# Designing a nanobody against a ribonuclease P protein

The target is the ribonuclease P protein component from Hyphomicrobiales.

Target sequence: MPKIADGLDVMRRRADFVAATRDAVKIGGPLVGLQMRDRSDPAAPPRVGFTVTKRVGGAVERNRMKRRLRVAARLAIAPSARPGCDYVLVARRAVLDAEFARIVRDVGDALRRAHGRADRGPSDRASAAPPPPA

Starting nanobody, numbered sequentially along the chain: QVQLQESGGGLVQAGGSLRLSCAASGTTVSSVNTGWYRQAPGKEREFVATISKKGNTFYADSVKGRFTISRDNAKNTVYLQMNSLKPEDTAVYYCAVGRDDRTREDYWGQGTQVTVSS

The predicted pose of the binder on its target:
Amino acid sequence: MPKIADGLDVMRRRADFVAATRDAVKIGGPLVGLQMRDRSDPAAPPRVGFTVTKRVGGAVERNRMKRRLRVAARLAIAPSARPGCDYVLVARRAVLDAEFARIVRDVGDALRRAHGRADRGPSDRASAAPPPPA
Amino acid sequence: QVQLQESGGGLVQAGGSLRLSCAASGTTVSSVNTGWYRQAPGKEREFVATISKKGNTFYADSVKGRFTISRDNAKNTVYLQMNSLKPEDTAVYYCAVGRDDRTREDYWGQGTQVTVSS
Repeated sequence: MPKIADGLDVMRRRADFVAATRDAVKIGGPLVGLQMRDRSDPAAPPRVGFTVTKRVGGAVERNRMKRRLRVAARLAIAPSARPGCDYVLVARRAVLDAEFARIVRDVGDALRRAHGRADRGPSDRASAAPPPPA
Repeated sequence: QVQLQESGGGLVQAGGSLRLSCAASGTTVSSVNTGWYRQAPGKEREFVATISKKGNTFYADSVKGRFTISRDNAKNTVYLQMNSLKPEDTAVYYCAVGRDDRTREDYWGQGTQVTVSS
């Protein structure tokens, strides 16, 4: 079950969501927030997670938002996801009824910004990808 | 200590196939995640494919549908089957085993050259 697309695993453990909140690059966006955590494991497949809190809707509404974000992640995250990274989409209520193409675009924009920030940060060193052998 | 030995590289015509092997010692390939990376001259190293210890696979978009990563636990070896090769696949290919939740060490092979002529 729990693959979104193309080997992109779904995060399930609460500890992984806590780590993503604590140790992530965080990008805000109009429809979604994105938390990106680099686990510094170059051989691990990427994972995606979804945070849709009770503050943004009731159970039926939250399930719809989560379903829309799962498809958006397949389209916008999976093609450019990096090994060893966790990507958590944090829903805003607007996801419920926004035009789907806009959701995909905003997720993609957040991903590009997260990757750009990570590439400029101190974690772009050896723990992400060691230098090639001589 | 963990050691990785790559093999299977060489010169091949565009459209051809190669199978790369990454034989591991000092670890069991079923207990670690394993990945393939490549680096062309003058370019940054880029991700190619991974296989998790549970057997889940993930591919870079540029190789998806053409390359297949697999694992043979009995031989303690991870493979990269490369089909429909293109000149832009020319690179040194490296295998790596990475950390799980508890380890802090990554291990890399020496690399094997793949050259795809047009």

Every structure and binding outcome here is computed, and none comes from an experiment.

## 1. Asn56His

What happens if Asn56, in the nanobody's CDR2, becomes histidine? The starting design, our first reference, has no reliable pose, so Asn56 has no known partners. The variant scores below it. Its placement is uncertain too, leaving no contacts to explain the drop.

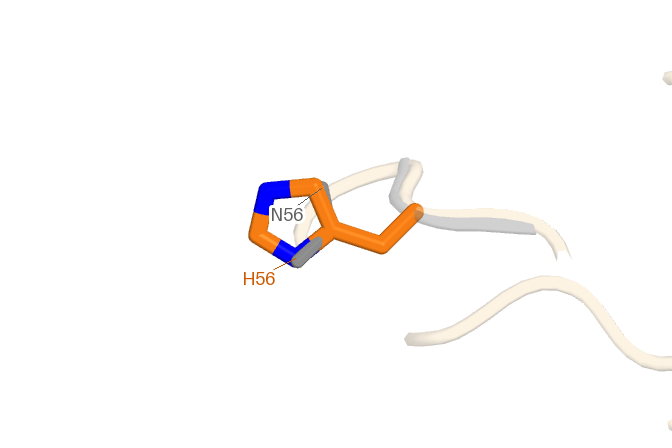
Asn56His, with the old binder overlaid on the new pose; close-ups show old side chains in gray, new ones in orange and target residues in blue, though none is near enough here. Only one of the repeated predictions is pictured each time, with dashes for its possible hydrogen bonds; the text counts only contacts that most of the models share.

## 2. Val32Ile, Asn56His and Phe58Leu

Suppose that histidine comes with Val32Ile in CDR1 and Phe58Leu in CDR2, all at positions with no established contacts? This variant comes out far ahead in the prediction and becomes the reference.

A definite pose emerges. His56 rests against the target's Asp6 and Gly7, Leu58 lies on its Pro46 and Pro83, and Ile32 makes no lasting contact. Leucine plausibly suits those nonpolar proline rings, but this comparison cannot divide the credit.

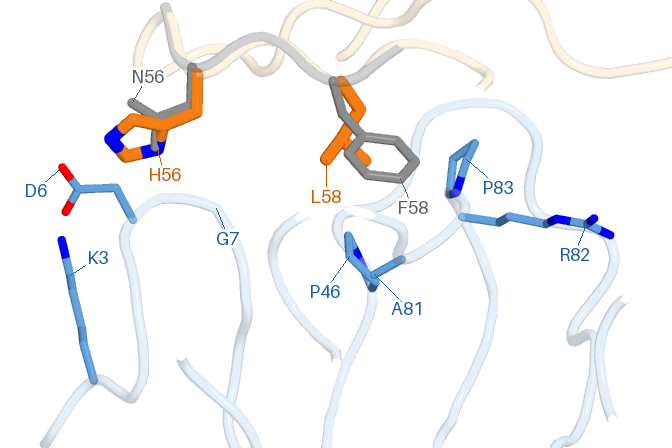
Phe58Leu and Asn56His near target Asp6, Gly7, Pro46 and Pro83, with the old binder overlaid on the new pose.

## 3. Thr34Phe, Thr50Arg and Arg99Ser

How do Thr34Phe, Thr50Arg and Arg99Ser fare together? Thr34 grazes the target's Ala43, while Thr50 packs against Ala43 and Pro83. Arg99, in CDR3, hydrogen-bonds to the backbone of target Ser40, lies against Asp41 and bonds to it through its own backbone.

The combination is predicted to diminish binding sharply, and the pose becomes uncertain. Crowding near Ala43, charge on a nonpolar patch or loss of Arg99 could each be responsible.

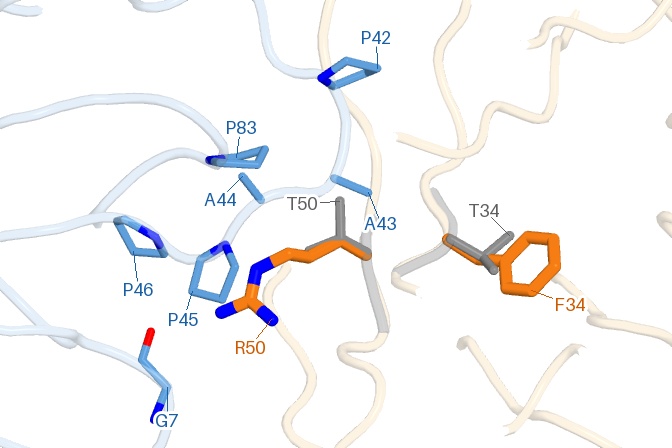
Thr50Arg and Thr34Phe near target Pro42 to Pro46 and Pro83, overlaid on the earlier pose.

## 4. Thr50Phe

What does a phenyl ring do in place of Thr50, against the target's Ala43 and Pro83? It scores below the reference.

Phe50 keeps both partners and adds Ala44. Elsewhere, the nanobody's Asn33 gains a hydrogen bond to the Ala43 backbone and its Arg104 forms a salt bridge with target Asp41. However, Arg99 loses its backbone bond to Asp41, and the nanobody's Asp106 comes close to that same negative charge. These costs may outweigh the added packing.

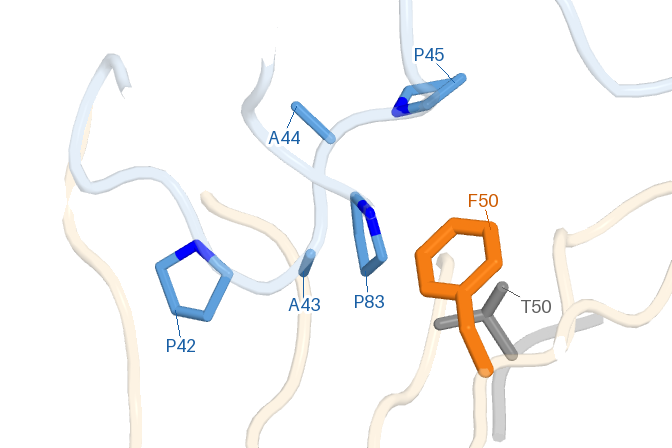
Thr50Phe beside target Pro42 to Pro45 and Pro83.

## 5. Arg99Ala

And if Arg99, which holds the target's Ser40 and Asp41, is cut back to alanine? The variant falls far behind in the prediction, with no dependable pose. A methyl group cannot offer arginine's reach, hydrogen bonds or positive charge, which probably anchor this acidic part of the target loop.

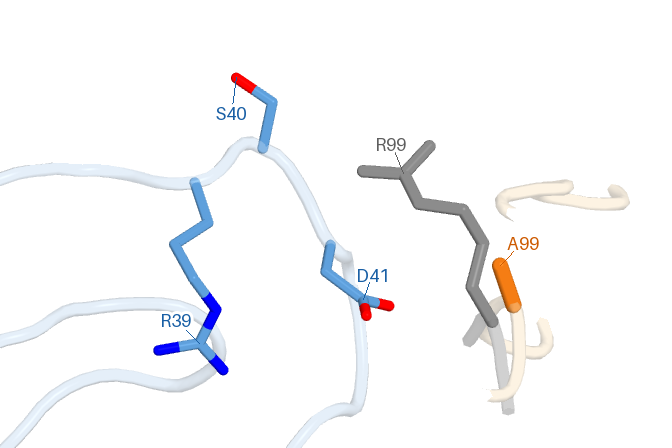
Arg99Ala near target Arg39, Ser40 and Asp41, overlaid on the earlier pose.

## 6. Gly35Arg

Gly35 only brushes the target's Ala43, so what would arginine do here? It scores far below the reference, and no clear pose survives. Glycine may leave room for the target loop that a long, charged side chain would obstruct.

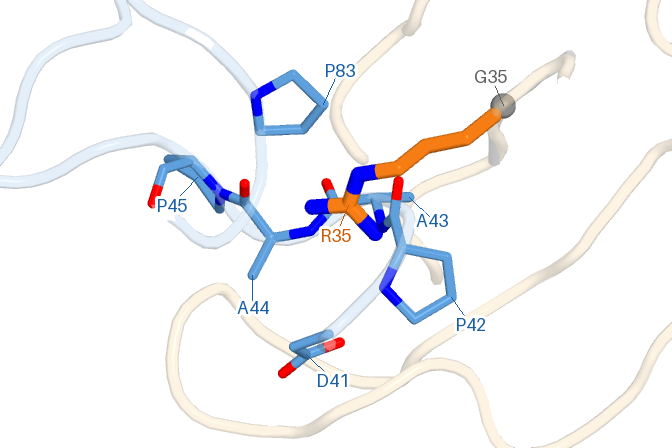
Gly35Arg near target Asp41 to Pro45 and Pro83, overlaid on the earlier pose.

## 7. Leu58Phe

What if Leu58, lying on the target's Pro46 and Pro83, returns to phenylalanine? The change is predicted to diminish binding greatly, and the pose is no longer trustworthy. This isolates leucine as important to the gain in variant 2. Both residues are hydrophobic, so shape is the likely difference: a branched chain may fit where a broad ring cannot.

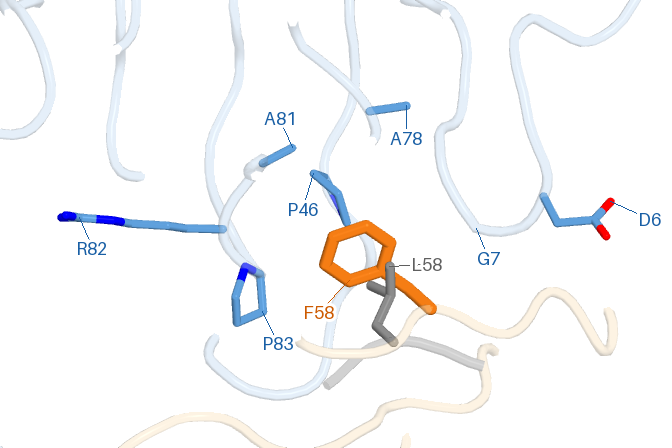
Leu58Phe among target Pro46 and Ala81 to Pro83.

## 8. Asn33Ile

Asn33 packs against the target's Ala43; how does isoleucine compare? It comes out far behind in the prediction, without a settled pose. Although alanine is nonpolar, its backbone is polar, and an amide may suit that surface better than a branched hydrocarbon.

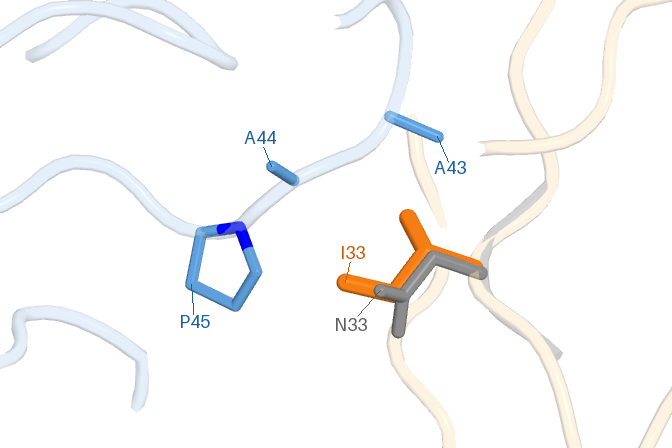
Asn33Ile near target Ala43, Ala44 and Pro45, overlaid on the earlier pose.

## 9. Asp106Pro

What follows when CDR3's Asp106, which touches the target's Pro42, becomes proline? The change is predicted to boost binding, and this variant becomes the reference.

Pro106 touches the same residue, so no new partner explains the gain. Proline may offer a better nonpolar surface, stiffen CDR3 or help by removing a negative charge near target Asp41.

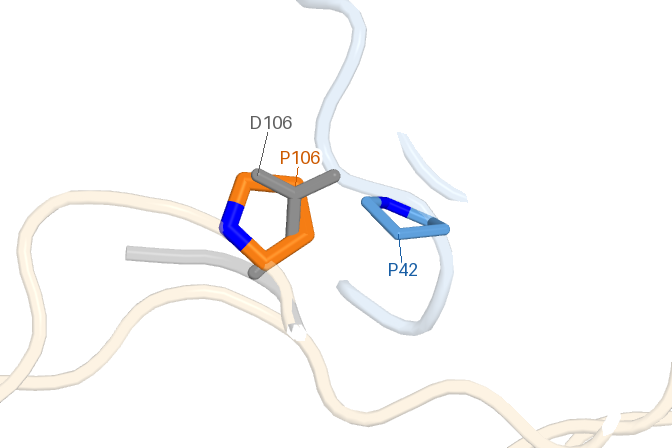
Asp106Pro beside target Pro42, with the old binder overlaid on the new pose.

## 10. Asn33Leu, Arg99Lys and Pro106Ile

Consider Asn33Leu, Arg99Lys and Pro106Ile: what is their joint effect? Asn33 contacts the target's Ala43 and Pro106 its Pro42, while Arg99 now bonds to the Arg39 backbone as well as holding Ser40 and Asp41.

The variant scores far below the reference and cannot be placed reliably. Lysine keeps the charge but lacks arginine's hydrogen-bonding geometry, and leucine lacks the amide, though no single change can be blamed.

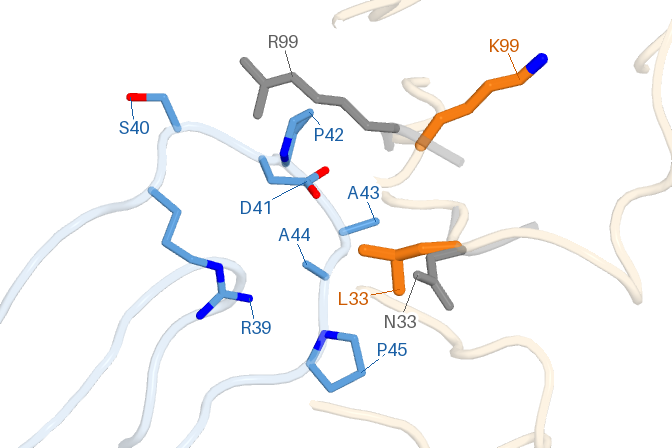
Asn33Leu and Arg99Lys along target Arg39 to Pro45, overlaid on the earlier pose.

## 11. Thr50Tyr

With Pro106 in place, how does tyrosine do instead of Thr50, against the target's Ala43 and Pro83? The prediction is about level, so the reference stays.

Tyr50 keeps those partners, but the pose shifts. The nanobody's Asn33 bonds to the Ala43 backbone, and its Lys64 replaces its Asp61 in bonding to target Ser80. Meanwhile, His56 loses a hydrogen bond to the Gly7 backbone and Leu58 leaves Pro83. Gains and losses appear to cancel.

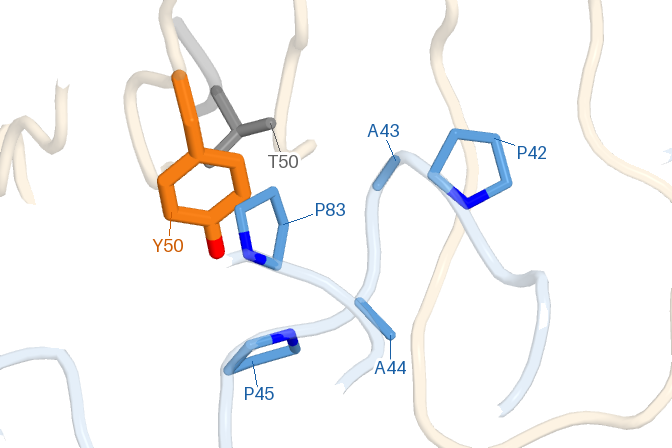
Thr50Tyr beside target Pro42 to Pro45 and Pro83.

## 12. Thr50Tyr, Val97Ala and Asp101Ser

What if Thr50Tyr is joined by Val97Ala and Asp101Ser in CDR3? Thr50 sits on the target's Ala43 and Pro83, Val97 skims Pro42, and Asp101 has no persistent partner. The variant comes out ahead in the prediction and is the new reference.

The contact exchanges of variant 11 recur, and Arg99 also forms a salt bridge with target Asp41. Ala97 grazes Ala43, while Ser101 makes no stable contact. Less bulk or less negative charge in CDR3 may help Arg99 settle, but the two CDR3 changes are not tested separately.

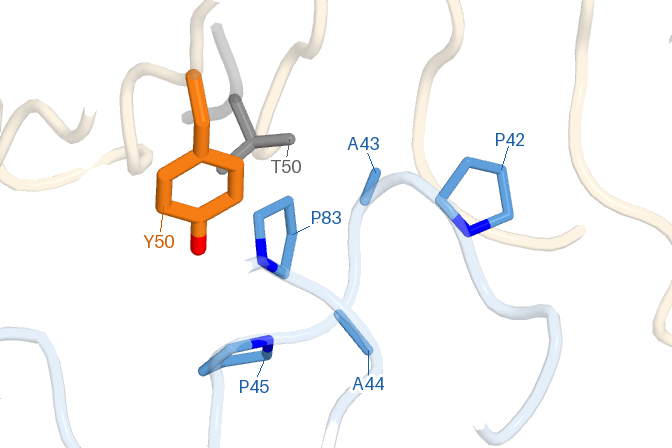
Thr50Tyr, in the combined variant, beside target Pro42 to Pro45 and Pro83.

## 13. Asn33Ala, Leu58Met and Pro106Asp

Where do Asn33Ala, Leu58Met and Pro106Asp take the design? Asn33 bonds to the target's Ala43 backbone, Leu58 rests on Pro46 and Ala81, and Pro106 on Pro42.

Together they are predicted to diminish binding severely, leaving the pose unresolved. Losing the amide, altering leucine's shape and restoring the acid could all contribute.

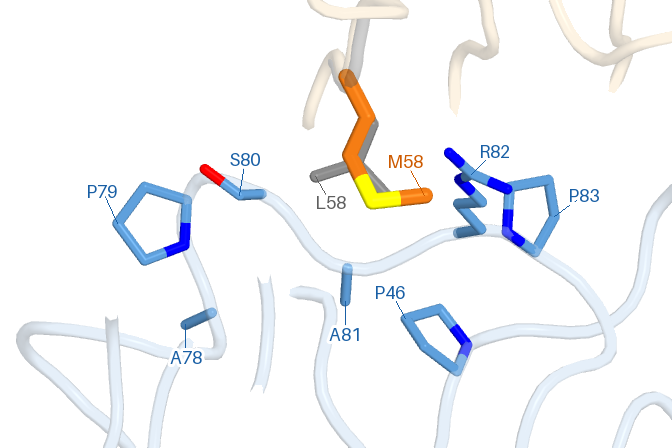
Leu58Met near target Pro46 and Ala78 to Pro83, overlaid on the earlier pose.

## 14. Gly35Ala, Tyr50Val and Pro106Arg

What about Gly35Ala, Tyr50Val and Pro106Arg? Gly35 now just reaches the target's Pro42, Tyr50 covers Ala43 and Pro83, and Pro106 leans on Pro42.

This set scores far below the reference and yields no credible pose. Crowding around Pro42 or lost aromatic packing might explain it, but the effects cannot be separated.

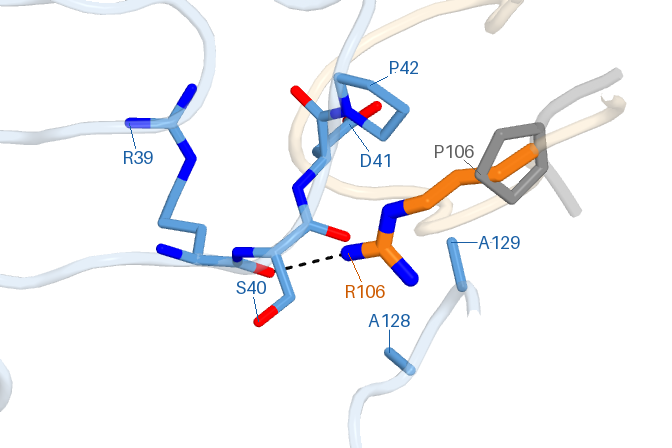
Pro106Arg near target Arg39 to Pro42, Ala128 and Ala129.

## 15. Tyr50Thr

With Ala97 and Ser101 present, what happens when Tyr50, on the target's Ala43 and Pro83, returns to threonine? The variant comes out behind in the prediction.

Thr50 touches the same residues, but Leu58 trades Ala81 for Pro83, and the hydrogen bonds from Asn33 to Ala43 and from Lys64 to Ser80 disappear. Tyrosine seems to help by positioning its neighbors. Since it made little difference in variant 11, its benefit apparently depends on the CDR3 changes.

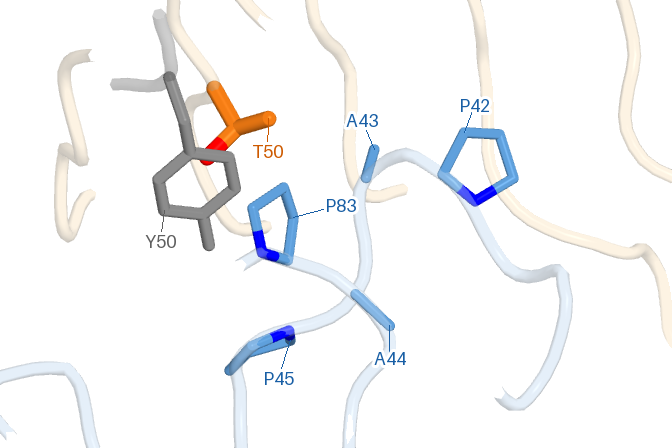
Tyr50Thr beside target Pro42 to Pro45 and Pro83.

## What the predictions favor

The best design is variant 12, which scores far above the start and has a confidently predicted interface. It carries Val32Ile, Thr50Tyr, Asn56His, Phe58Leu, Val97Ala, Asp101Ser and Asp106Pro.

Final sequence: QVQLQESGGGLVQAGGSLRLSCAASGTTVSSINTGWYRQAPGKEREFVAYISKKGHTLYADSVKGRFTISRDNAKNTVYLQMNSLKPEDTAVYYCAAGRDSRTREPYWGQGTQVTVSS

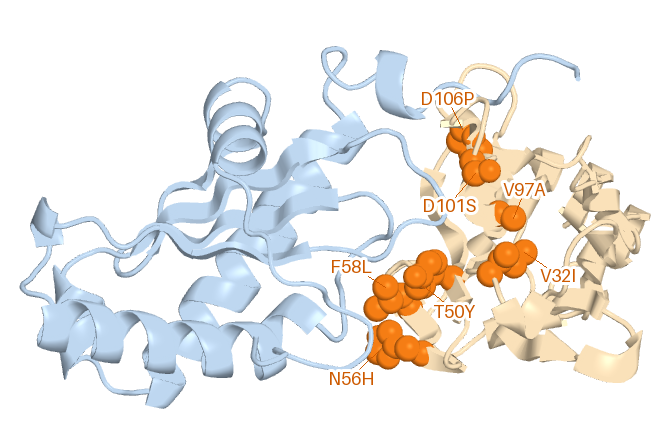
The final complex, with the target in pale blue, the binder in pale orange and side chains that differ from the start as orange spheres.

The predictions favor a binder that grips the target's Ser40 to Pro46 loop. Its polar parts call for arginine at binder position 99, pairing with Asp41 and the Ser40 backbone, and asparagine at 33 for the Ala43 backbone. Target Pro42 takes nonpolar packing from the binder's Pro106, Ala96, Trp108 and Tyr37, which also bonds to its backbone.

The neighboring patch favors leucine at 58, against target Pro46 and Ala81. Tyrosine at 50 suits Ala43 and Pro83 when Ala97 and Ser101 accompany it. The binder's Phe47 on Arg82 and Pro83, Lys64 at Ser80, and His56 on Asp6 and Gly7 extend the interface, though their individual worth is not established.

The predictions argue against trimming Arg99, putting isoleucine at 33, filling the space at Gly35 with arginine, or using phenylalanine at 58. Phenylalanine at 50 is also disfavored, at least alongside Asp106, and negative charge in CDR3 near the target's Asp41 is probably best avoided.